Interviewer: The target is the RNA polymerase sigma-70 region 4 domain-containing protein from Micrococcaceae.

Target sequence: MTLHVTAVRDGRFWFVTSDDIENFYTQARNLAEIPVMARDLASQLTGRPESDFNVEVSIDTPEVTAHLLEAAALAAKAEELKAESARERRAAALVLRRQGVTVRDIGTVLGVSHQRAQQLVSR

Starting minibinder sequence: SREEKRRAVDKNVFFIVLKAVQEEIPDLTPEEFKEVVRIGARFFFELLDEILDEFPDIPEEEIDEIVEEKAREFARAMRRIYRRRQRRRGFRR

Modelled complex:
């Protein structure tokens, strides 16, 4: 049986709950002990052996989750800015190409290899 | 080992506390029951730390006896608190 538990920090301990078994509340000193405490309580409450239970732990840490969501948002914005920078570099190469500048000299102006300069002005 | 002893005692303590609360206050709502168990869980883990720090060689049976007595005392104290709350809720009807 898969036993879904949620762990919330409470003082210096993890308070552990589950909706899969009625009145399921326990506590662990650290995250590694959560499956141990959960299997024991499940066995005592149901009369089933501990080996019947496969514990899946969800950690409910809203402040941590908020920081992780902000980090993901910043990473997405960084990708957007990188794409914009790439478009501007291509635009610069195309200006030089329209002026008749050789691909070799475009590479020199932009600080890239002549192969890369060729890529910037090609499709 | 000391960590294995603490783990075994941690397991027993939660069951002892849970039983004492159910026996002394059987009419708690699910939310009240969760609250009482949370308070008890934190208190009893702290108590275990103090016992094992002061008496590292204490037999598990003696720990269980101490916790059983303290859990009944805890549950009776919580019963007094929750009977006051039940009077207030009943009056509102």
């Amino acid at each position: 049986m898969t036993l879904h538990v949620t762990a919330v920090r409470d003082g210096r301990f993890w308070f552990v709950t589950s909706d899969d078994i009625e009145n399921f509340y326990t506590q662990a000193r650290n995250l590694a002990e959560i499956p141990v405490m959960a299997r024991d309580l499940a066995s005592q409450l149901t009369g089933r052996p501990e080996s019947d239970f496969n514990v899946e732990v969800s950690i409910d840490t809203p402040e941590v989750t908020a920081h992780l969501l902000e980090a993901a948002a910043l990473a997405a914005k960084a990708e957007e800015l990188k794409a914009e920078s790439a478009r501007e570099r291509r635009a610069a190469a195309l200006v030089l190409r329209r002026q008749g500048v050789t691909v070799r000299d475009i590479g020199t102006v932009l600080g890239v290899s002549h192969q890369r300069a060729q890529q910037l002005v090609s499709r | 080992s000391r960590e294995e002893k603490r783990r075994a005692v941690d397991k027993n303590v939660f069951f002892i506390v849970l039983k004492a609360v159910q026996e002394e206050i059987p009419d708690l709502t699910p939310e009240e029951f969760k609250e009482v168990v949370r308070i008890g869980a934190r208190f009893f883990f702290e108590l275990l730390d103090e016992i094992l720090d002061e008496f590292p060689d204490i037999p598990e049976e003696e720990i269980d006896e101490i916790v059983e007595e303290k859990a009944r005392e805890f549950a009776r104290a919580m019963r007094r608190i929750y009977r006051r709350r039940q009077r207030r809720r009943g009056f509102r009807r």

Every structure and binding outcome here is computed rather than measured.

Does K11R make the binder bind the target better?

Designer: No, predicted binding stays about the same. On binder helix 1, K11 rests against target D40. Arginine keeps that contact and also reaches target M37, to no clear benefit. The starting design remains the parent, the best design so far, on which each candidate is built.

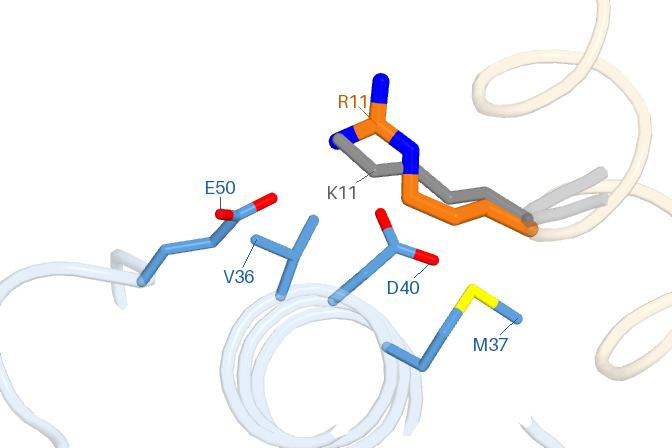
K11R beside target V36, M37 and D40, with the old side chain gray, the new one orange and target residues blue. The close-ups each come from a single predicted structure, whose polar contacts are dashed; the text goes by what most predictions agree on, which may be fewer bonds.

Interviewer: Is the L48M candidate a stronger binder than the parent, or a weaker one?

Designer: Neither; it is predicted to bind equivalently. At this helix 2 position, leucine and methionine both only graze target R29, so the interface changes little.

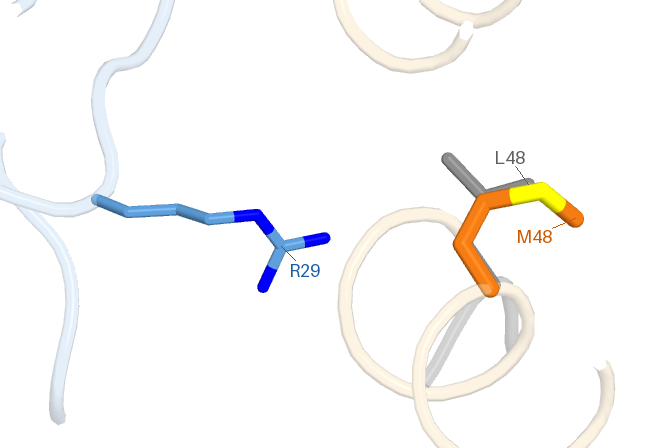
L48M near target R29.

Interviewer: For binding, is R38V an upgrade or a downgrade?

Designer: A large predicted downgrade. Binder R38, on helix 2, lies against target F15 and D10 and forms a salt bridge with the latter. Valine has neither the reach nor the charge, which probably explains the loss, though the candidate cannot be placed reliably on the target.

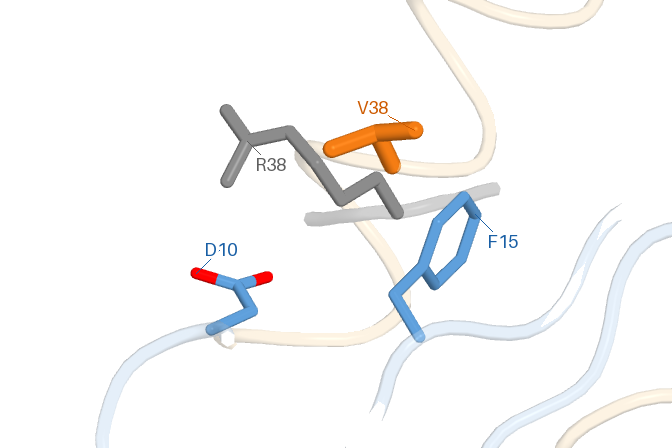
R38V with target D10 and F15.

Interviewer: Up, down or flat: how does D10L/R42V affect binding?

Designer: Sharply down, in the prediction. In the parent, binder D10 on helix 1 pairs with target R29, and binder R42 on helix 2 pairs with target D10. Nonpolar replacements can form neither salt bridge. No dependable complex emerges, and neither mutation can be blamed alone.

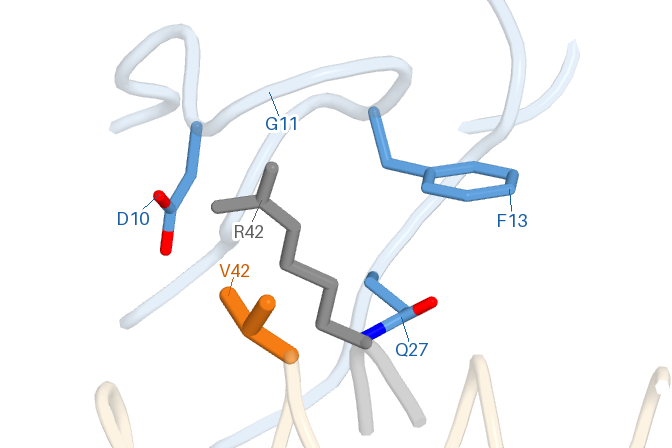
R42V with target D10, G11, F13 and Q27.

Interviewer: What would you expect F14V to do to binding strength?

Designer: Probably strengthen it greatly. Binder F14, on helix 1, sits against target T26. Valine keeps that contact and adds target M37, which binder K11 now meets too. An aliphatic side chain may fit this spot better than a bulky ring. This candidate becomes the parent.

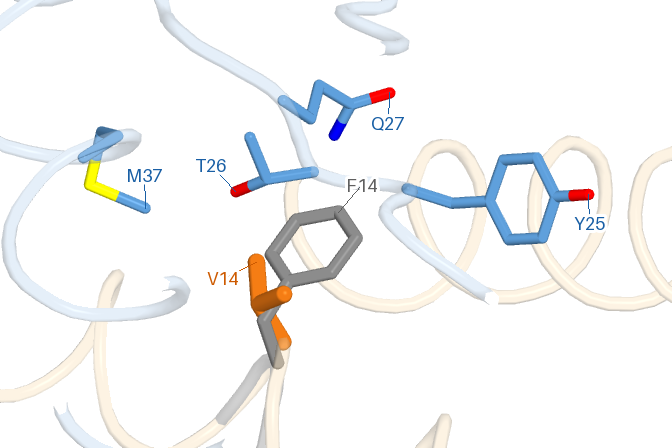
F14V among target Y25, T26, Q27 and M37.

Interviewer: Does K34E/R38E improve binding?

Designer: No, it is predicted to bind far worse. On helix 2, binder K34 lies across target F15 and Y25, while binder R38 pairs with target D10. Reversing both charges would break that salt bridge and could repel the aspartate. That is an inference, since the candidate's bound position is uncertain.

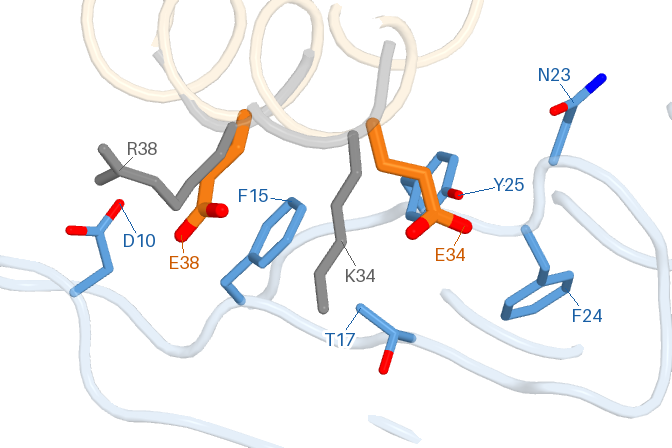
K34E/R38E laid onto the parent's pose, near target D10, F15 and Y25.

Interviewer: Which describes K34V, a stronger binder than the parent or a weaker one?

Designer: A much weaker one, as modelled. Valine still touches target F15 and Y25, so the contacts alone don't explain the drop. Lysine's long, flexible chain may cover those rings better, or its charge may matter.

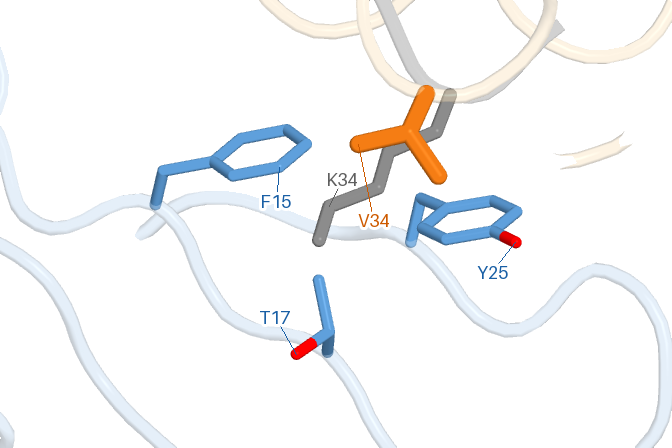
K34V beside target F15, T17 and Y25.

Interviewer: Is E46A an upgrade or a downgrade?

Designer: A predicted downgrade. Binder E46, on helix 2, leans on target F13, whereas alanine hardly reaches that ring or target R12. Binder F45 gains a backbone hydrogen bond to target R29, but that apparently fails to offset the lost packing.

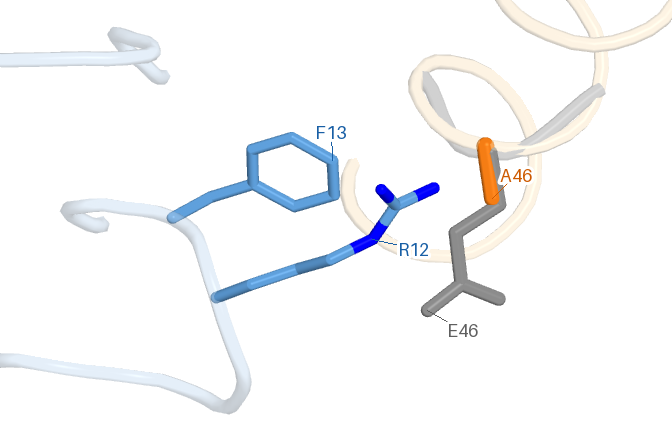
E46A with target R12 and F13.

Interviewer: Does binding go up, down or stay flat with F15E?

Designer: Computed binding goes far down. Binder F15, on helix 1, rests against target Q44, and so does glutamate. With the partner unchanged, the cause is unclear, but a charge may be costly near the target's nonpolar L41 and L45.

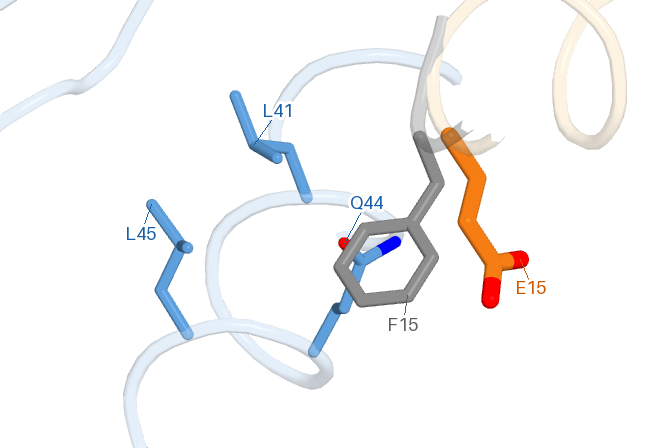
F15E near target L41, Q44 and L45.

Interviewer: What, if anything, would you expect from R7L?

Designer: Stronger predicted binding. Binder R7, on helix 1, forms a salt bridge with target E33 and touches target V36. Leucine keeps the V36 contact, while binder R6 takes over the bridge. A nonpolar side chain plausibly suits that valine, and the gain comes despite binder D10 now lying near the like-charged target E33. This is the new parent, carrying R7L/F14V.

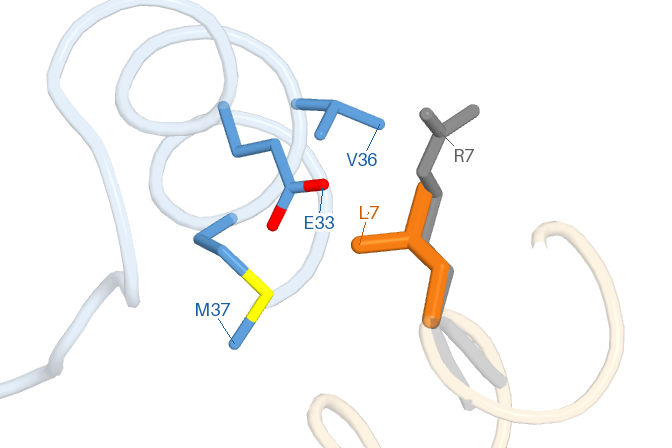
R7L beside target E33, V36 and M37.

Interviewer: Does V37I/F45H make it bind better?

Designer: No, modelled binding is far worse. On helix 2, isoleucine at 37 keeps target Y25 and adds target F15. But binder F45 spans target F13, Q27, A28 and R29, and histidine retains only F13. Binder A41 also loses its packing and backbone hydrogen bond with target Q27, and binder R6 loses its salt bridge. New contacts from binder E3 and L7 don't compensate. The smaller, more polar histidine is the likelier cause, though this pair cannot isolate it.

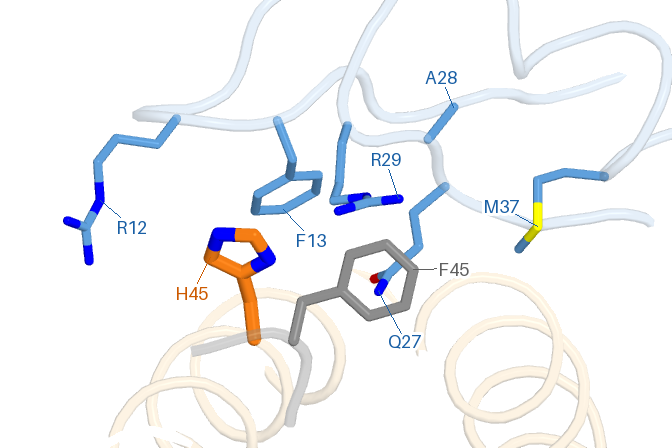
F45H among target F13, Q27, A28 and R29.

Interviewer: Is the V14L candidate stronger or weaker than the parent?

Designer: Neither; the prediction is about equal. Leucine keeps target T26 and adds target Q27. Elsewhere, binder L7 gains target E33 while binder L18 loses target L41. Either aliphatic side chain seems to suit position 14, and valine stays.

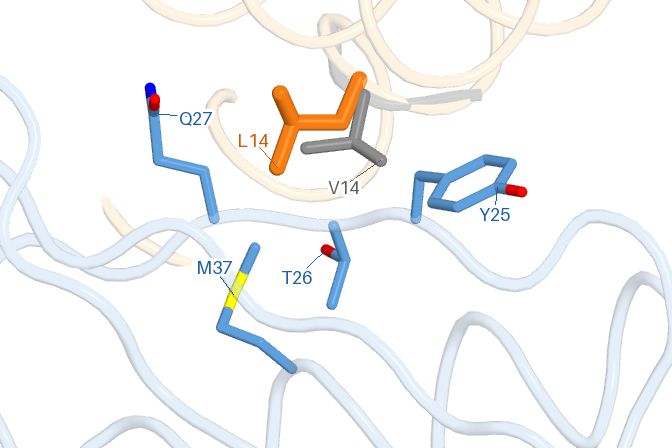
V14L with target Y25, T26, Q27 and M37.

Interviewer: Would L7I be an upgrade or a downgrade?

Designer: Neither; a predicted sideways move. Leucine contacts target V36, whereas isoleucine lies against target E33, a turn away on the same helix. The site appears to tolerate either shape, and the parent keeps leucine.

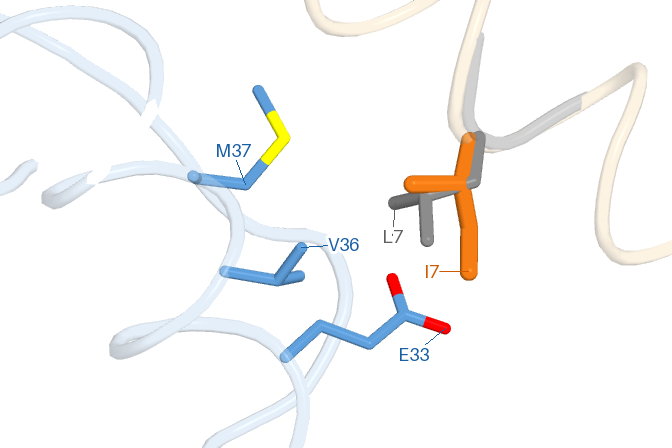
L7I near target E33, V36 and M37.

Interviewer: Up, down or flat for L18V?

Designer: Down, by prediction. Binder L18 reaches from helix 1 to target L41. Valine loses that hydrophobic contact and only brushes target Y25, so it is probably too short. A backbone hydrogen bond between binder R42 and target Q27 also disappears.

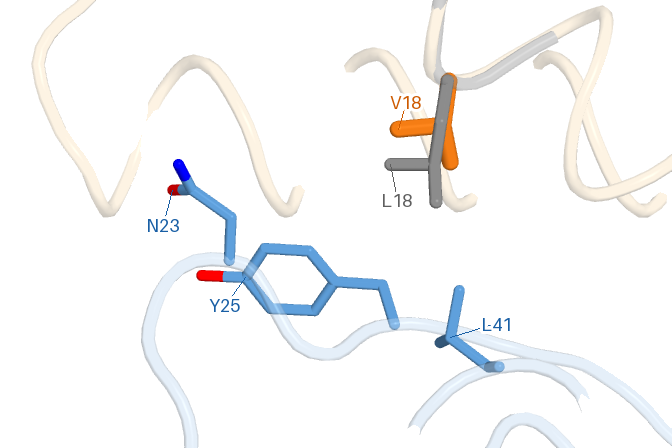
L18V with target N23, Y25 and L41.

Interviewer: What do you expect A41F/L48V to do to binding?

Designer: Probably strengthen it. On helix 2, binder A41 touches only target Q27. Phenylalanine keeps that contact and its backbone hydrogen bond, and spreads onto target F15, Y25 and T26. Binder position 48 still just skims target R29. Binder F45 gains a backbone hydrogen bond to target R29 and binder E46 a salt bridge with target R12, while binder R42 loses its backbone bond to target Q27. A ring covering the target's aromatic strand surface is a plausible explanation, but neither mutation is assessed alone. Both pass into the new parent.

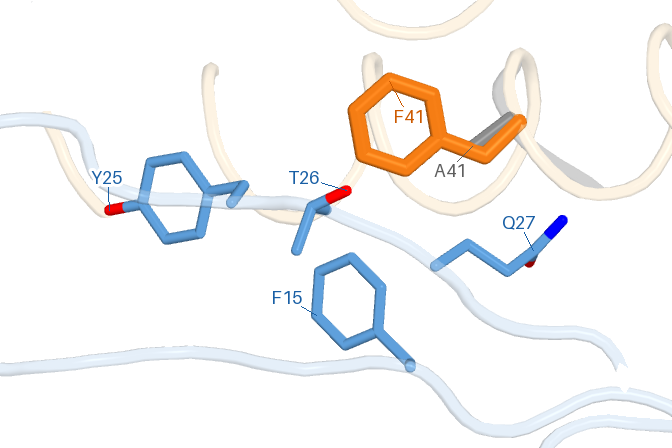
A41F among target F15, Y25, T26 and Q27.

Interviewer: Does R42N improve binding?

Designer: No, expected binding stays about the same. Asparagine gives up arginine's salt bridge with target D10 but hydrogen-bonds to that residue's backbone and still touches target F13. Binder E46 also settles against target R12. One polar contact seems to stand in for another, and the parent keeps arginine.

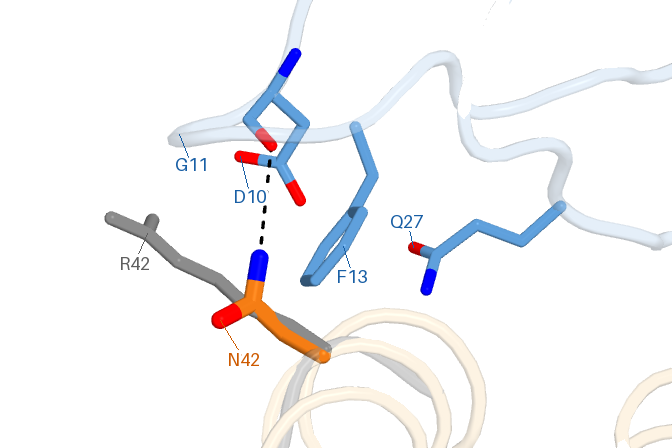
R42N beside target D10, G11, F13 and Q27.

Interviewer: Which candidate is best overall?

Designer: The one carrying R7L/F14V/A41F/L48V. It is predicted to bind far better than the start, with a confidently modelled interface.

Its sequence: SREEKRLAVDKNVVFIVLKAVQEEIPDLTPEEFKEVVRIGFRFFFELVDEILDEFPDIPEEEIDEIVEEKAREFARAMRRIYRRRQRRRGFRR

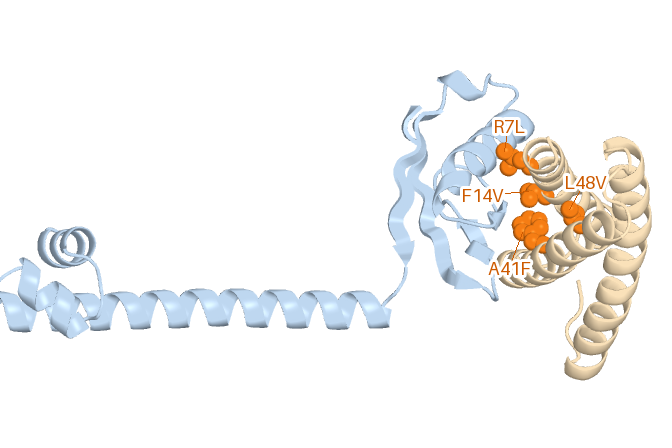
The whole final complex, with the target pale blue, the binder pale orange and side chains that differ from the start as orange spheres.

Interviewer: What does this target want from a binder?

Designer: On binder helix 1, the predictions favor nonpolar side chains of the right size: leucine or isoleucine at 7 near target V36, valine or leucine at 14 against target T26, phenylalanine at 15 against target Q44, and leucine at 18 reaching target L41.

On helix 2, they favor broad coverage of the target's strands. The best candidate has phenylalanines at 41 and 45, though the evidence for each comes from paired mutations. Binder K34 and R38 supply long, positive side chains over target F15, with R38 bridging to target D10. Binder E46 covers target F13 and pairs with target R12. Binder positions 11, 42 and 48 tolerate the single mutations considered.

The predictions argue against phenylalanine at binder position 14, glutamate at 15, shorter side chains at 18, 34, 38 or 46, reversing the charges at 34 and 38 together, and making both 10 and 42 nonpolar.